The target is a DUF2795 domain-containing protein from Actinomycetes, possibly a single domain of it.

Target sequence: MIASWTSVQPFPHVRVELSIVTVTRIEIADAVEDAFDAPPASKEDLLAWATANSARVEVLETLGRLPDTSFRSLRELWAHLSGVPVGD

Starting minibinder: SNPNNFFLLSFTYSILYNIMKRAKGKGSKRTEKLIARFKEQFAKAGMAEEFEAMLASIKERIAQQ

Folding the sequences together gives this model.
Amino acid sequence: MIASWTSVQPFPHVRVELSIVTVTRIEIADAVEDAFDAPPASKEDLLAWATANSARVEVLETLGRLPDTSFRSLRELWAHLSGVPVGD
Amino acid sequence: SNPNNFFLLSFTYSILYNIMKRAKGKGSKRTEKLIARFKEQFAKAGMAEEFEAMLASIKERIAQQ
């Protein structure tokens, strides 16, 4: 049972890059702010901009929870995303 | 060669088709900016030619309606 595993981790950085960080409202805003250059923005517009900005899958999943309607501003999103923290 | 790249291309086709169809006949700076952002992403992924072909296909499809 002795540690033959200690030298077998050639990829120590892979785990650090993903899924540690909770999705925040700041992260969502950064992903979709360009959609509001010409309001209103539909849910489809938000998903398009988040995708084009290479948002991680967790952001896309969070946006997927929005109702299929149009939004006049970033502020309107938060009523539908009450469980998402603001972030630091 | 990467199957995730083909899924991304297919997903992007659906997104851009719907957005560009909705913007048809109206100047849309936001839509042009979005296309440019996707073009940048696909170029970084080594898929610039595939993206341009996809865009041409979308434009032709919309024009036939």

Every structure and outcome here is a computed prediction, not a laboratory measurement.

The first candidate carries F38N, in helix 2 of the binder, and is predicted to be strongly deleterious. In the starting design, F38 rests against T51 and A52 on a target helix. With asparagine there, the binder can no longer be placed on the target with confidence. A short polar amide is probably a poor cover for the methyl groups of threonine and alanine.

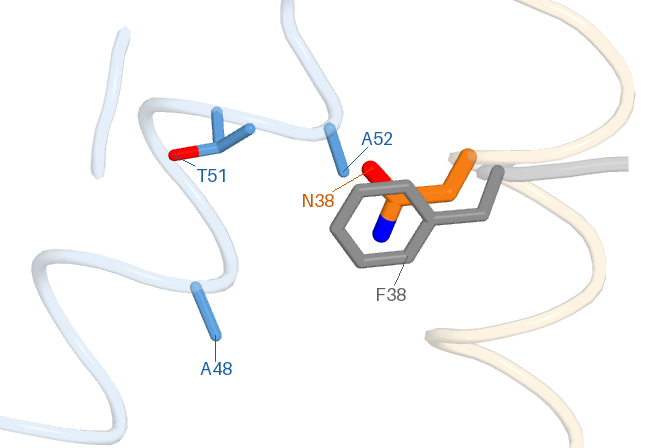
Binder substitution F38N, with the old side chain in gray, the new one in orange, and target residues A48, T51 and A52 in blue. Dashes in these pictures mark polar contacts in a single prediction; only those that persist from model to model count as bonds in the text.

K33Y, also in helix 2, ranks far below the starting design. The binder's lysine forms salt bridges with target D34 and D37 and leans on target W49, whereas tyrosine keeps only the tryptophan contact. Other polar links go too, including the salt bridge from binder R30 to target D45. Removing a positive charge beside these acidic residues may contribute, as may fitting in a rigid ring.

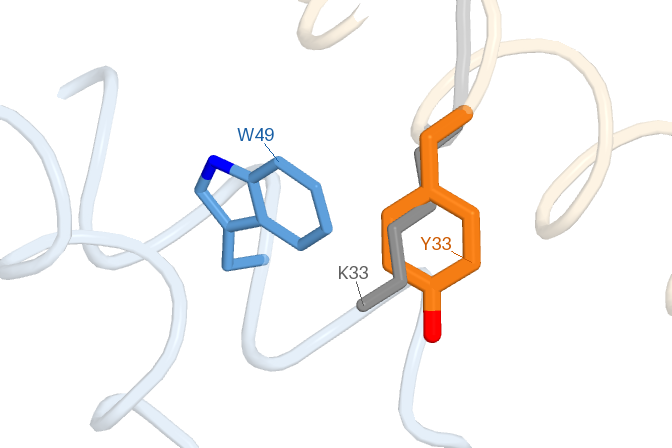
K33Y beside target W49, with the old binder superimposed on the new pose.

With F38T, predicted affinity is lower than at the start. Threonine still touches target A52 but gives up T51, and binder R22 loses its salt bridge to target E44. The small, partly polar side chain seems to cover too little of the patch that phenylalanine occupies.

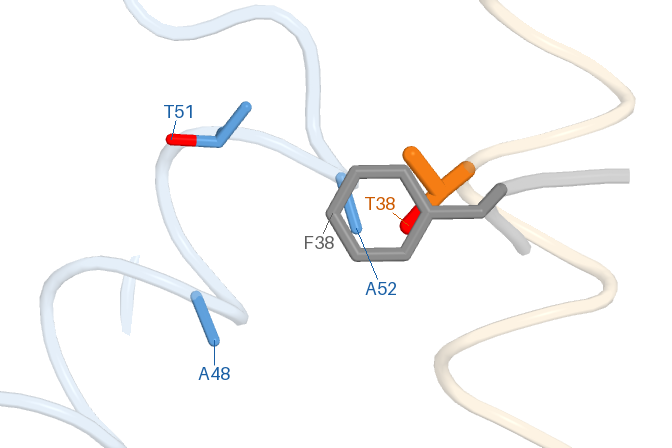
F38T with target residues A48, T51 and A52.

R30H, in helix 2, is predicted to be beneficial. Arginine lies against target A35, A38 and W49, hydrogen-bonds to the backbone of those alanines, and pairs with target D45. Histidine keeps the packing but trades the polar links for a hydrogen bond to the backbone of target D34. Elsewhere, binder I15 gains target L47 and binder F38 gains target A48. A compact ring may let the helices settle more snugly, outweighing the lost salt bridge. This candidate becomes the current lead, and R30H is carried forward.

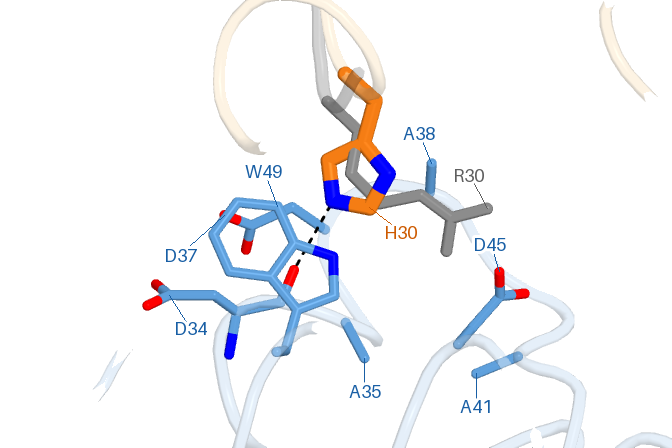
R30H among target residues including D34, A35, A38, D45 and W49.

On this background, I15G in helix 1 is expected to hurt. Isoleucine sits against target L47 and A48, while glycine only grazes target E44 and A48, and binder L34 also loses touch with A48. Deleting the side chain probably leaves a gap, and glycine's flexibility may weaken the helix as well.

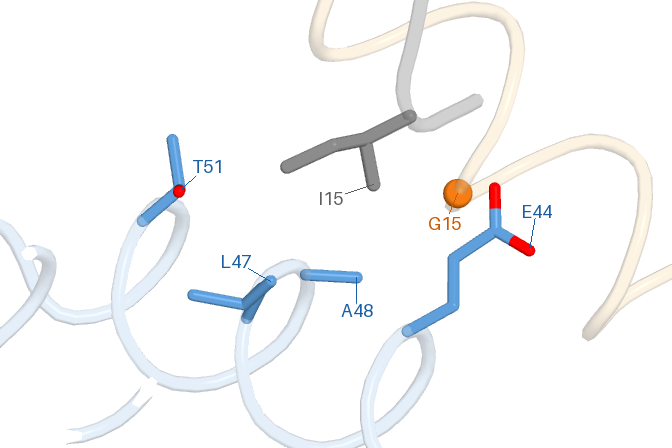
I15G facing target E44, L47, A48 and T51.

L34V, in helix 2, ranks lower than the current lead. Leucine and valine both contact target A48 and W49, and nearby hydrogen bonds merely change partners, so the contacts alone do not explain the drop. Valine is shorter and branches next to the backbone, which may make it worse both at filling the space and at supporting a helix.

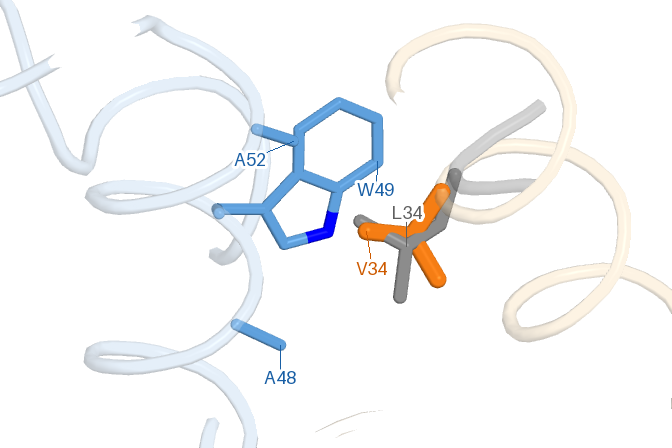
L34V with target A48, W49 and A52.

At the same position, L34W gives a much lower predicted affinity. Leucine's fit against target A48 and W49 gives way to a complex with no reliable arrangement. The likely difficulty is bulk: an indole ring needs considerably more room than leucine, and closely apposed helices have little to spare.

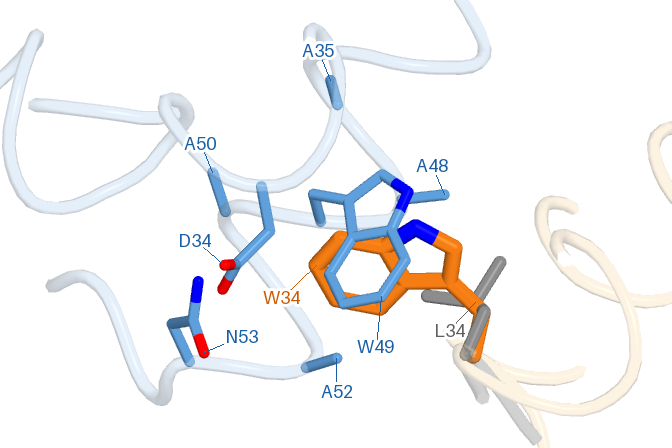
L34W laid onto the earlier design's pose, near target residues including D34, A48, W49 and A52.

R22Y, in helix 1, is predicted to be deleterious. In the current lead, the arginine forms a salt bridge with target D45, but tyrosine finds no lasting partner on the target. Binder I15 also slips away from target L47. This acidic part of the surface appears to suit a long, positively charged side chain better than a neutral aromatic one.

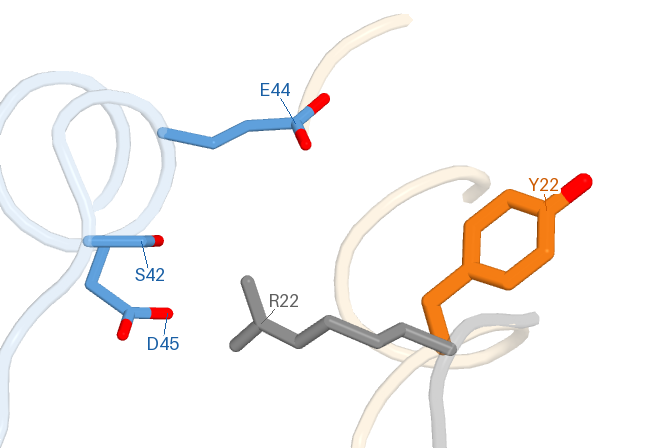
R22Y near target S42, E44 and D45.

The candidate with L34S ranks far lower than the current lead. Serine replaces the leucine that covers target A48 and W49, and the binder's placement becomes uncertain. A small hydroxyl side chain presumably cannot supply the nonpolar surface needed here. Taken with valine and tryptophan, it suggests that position 34 is sensitive to both size and chemistry.

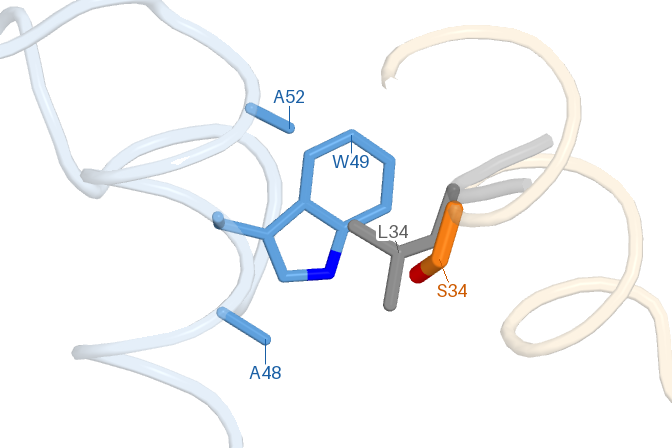
L34S laid onto the earlier design's pose, with target A48, W49 and A52.

Q41W, further along helix 2, is expected to hurt considerably. Glutamine touches target A52 and hydrogen-bonds to target S54 and the backbone of T51. Tryptophan only brushes the target's loop residues F11 and S54, and binder I15 loses target L47. The large ring seems to find no place to settle and may disturb the fit further along the interface.

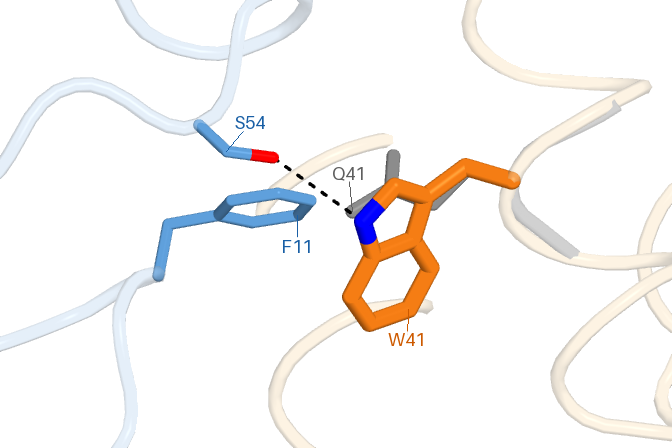
Q41W near target F11 and S54, with the old binder superimposed on the new pose.

With F38L, predicted affinity is higher. Leucine keeps phenylalanine's contacts with target T51 and A52 and lets go of A48. Meanwhile, binder F11 picks up target L47 and binder R37 regains target W49, although binder K33 loses its salt bridge to target D37. Leucine plausibly covers the patch better than asparagine or threonine while crowding it less than a ring. The current lead now carries both R30H and F38L.

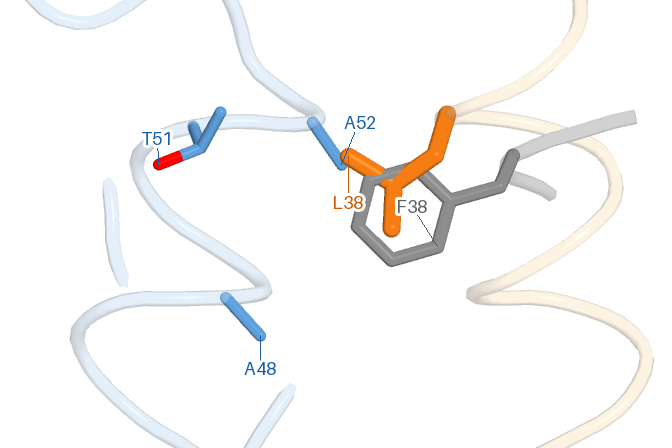
F38L against target A48, T51 and A52.

I15N, made on this new lead, is predicted to be neutral. Isoleucine contacts target E44, L47 and A48; asparagine retains E44 and L47, and binder I19 comes to rest on target D45. Compared with the earlier glycine, this suggests that having a side chain of moderate size at position 15 matters more than its being hydrophobic. The current lead keeps isoleucine.

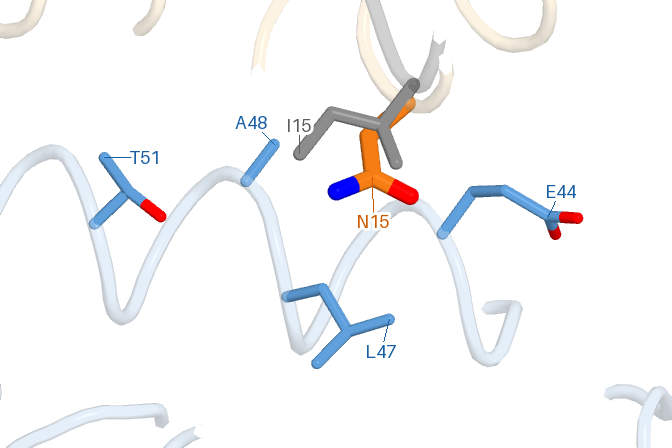
I15N with target E44, L47, A48 and T51.

L34F is predicted to be strongly deleterious. Like leucine, phenylalanine touches target A48 and W49, and it also reaches A52, while binder K33 gains salt bridges to target D34 and D37. However, binder F11 and I15 both lose target L47, and binder R37 loses target W49. The ring may act as a wedge that shifts helix 1, so extra local contacts need not mean a better overall fit.

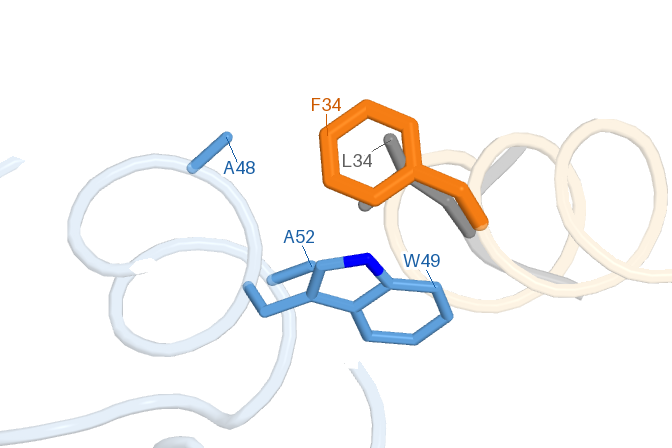
L34F with target A48, W49 and A52, the old binder superimposed on the new pose.

S57R, in helix 3, leaves predicted affinity about the same. Neither serine nor arginine makes a persistent contact with the target, so the added charge is probably too remote to matter. The substitution is not carried forward.

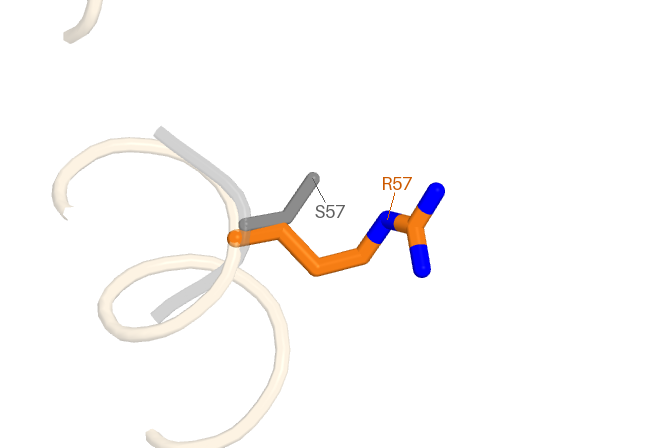
S57R in the binder, with no target residue close enough to be drawn.

L38W ranks far below the current lead. Tryptophan preserves leucine's contacts with target T51 and A52, adds A48, and hydrogen-bonds to that alanine's backbone. Yet binder F11 and I15 again lose target L47. As with L34F, a bulky ring on helix 2 appears to gain its own contacts at the expense of helix 1.

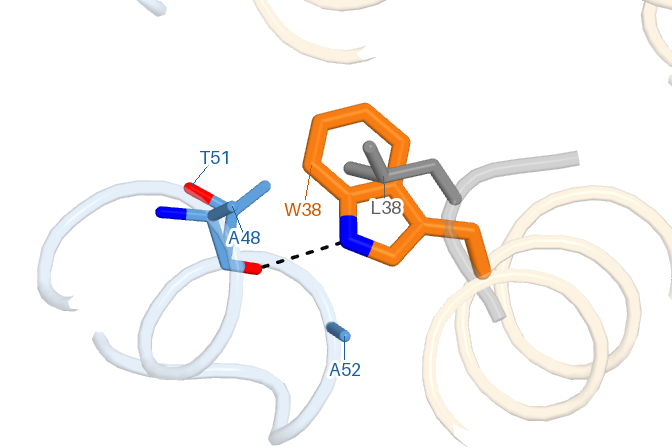
L38W beside target A48, T51 and A52.

Q41A is expected to be neutral. Glutamine's contact with target A52 and hydrogen bond to S54 give way to glancing contacts with target T51, A52 and S54. That hydrogen bond therefore seems dispensable, and the earlier penalty for tryptophan more likely reflects bulk than the loss of glutamine. The current lead retains Q41.

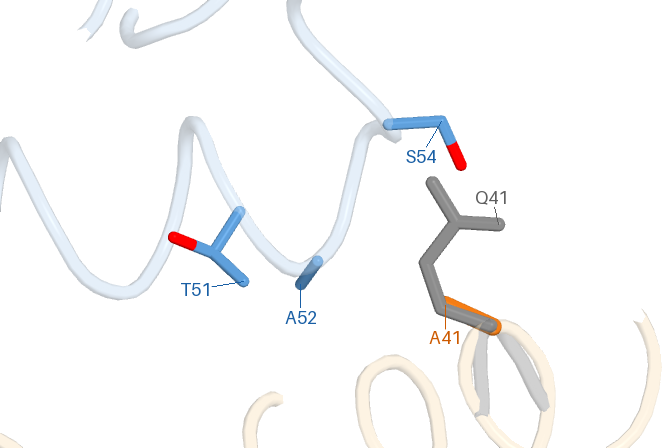
Q41A near target T51, A52 and S54, with the old binder superimposed on the new pose.

The best design overall combines R30H and F38L. It ranks far higher than the starting design, and its interface is predicted with confidence.

Final sequence: SNPNNFFLLSFTYSILYNIMKRAKGKGSKHTEKLIARLKEQFAKAGMAEEFEAMLASIKERIAQQ

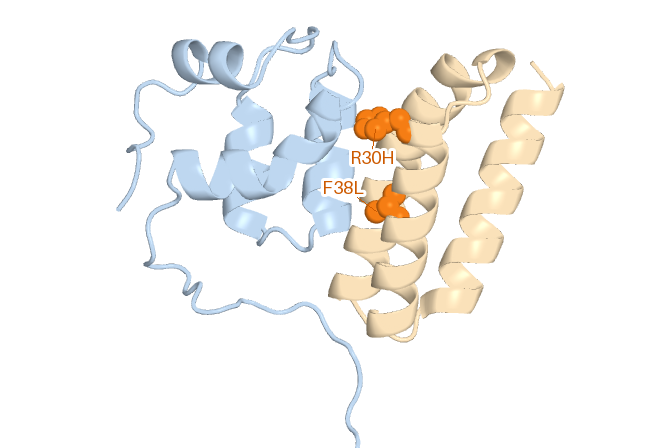
The whole final complex, with the target in pale blue, the binder in pale orange, and the side chains that differ from the start as orange spheres.

Against this target, the predictions favor medium-sized aliphatic side chains over the helical patch formed by target A48, W49, T51 and A52. Leucine is the best residue tried at both binder positions 34 and 38. Position 34 tolerates none of valine, serine, phenylalanine or tryptophan. At position 38, phenylalanine is workable, while threonine and especially asparagine and tryptophan are best avoided.

Around that core, the predictions favor histidine over arginine at binder position 30, against target A35, A38 and W49. They prefer arginine at position 22, paired with target D45, and lysine at 33, to tyrosine at either site. In the final design that lysine only rests on target W49, so its value may not lie in salt bridges. Binder R37 pairs with target D34, binder N18 hydrogen-bonds to target E44, and binder F11 covers target L47 and L60, although alternatives at these positions are untested.

Other binder positions allow more freedom. Position 15 accepts isoleucine or asparagine but not glycine, position 41 accepts glutamine or alanine but not tryptophan, and position 57 takes serine or arginine equally. Above all, the predictions favor covering the central patch without overfilling it, so that helix 1 stays seated on target L47.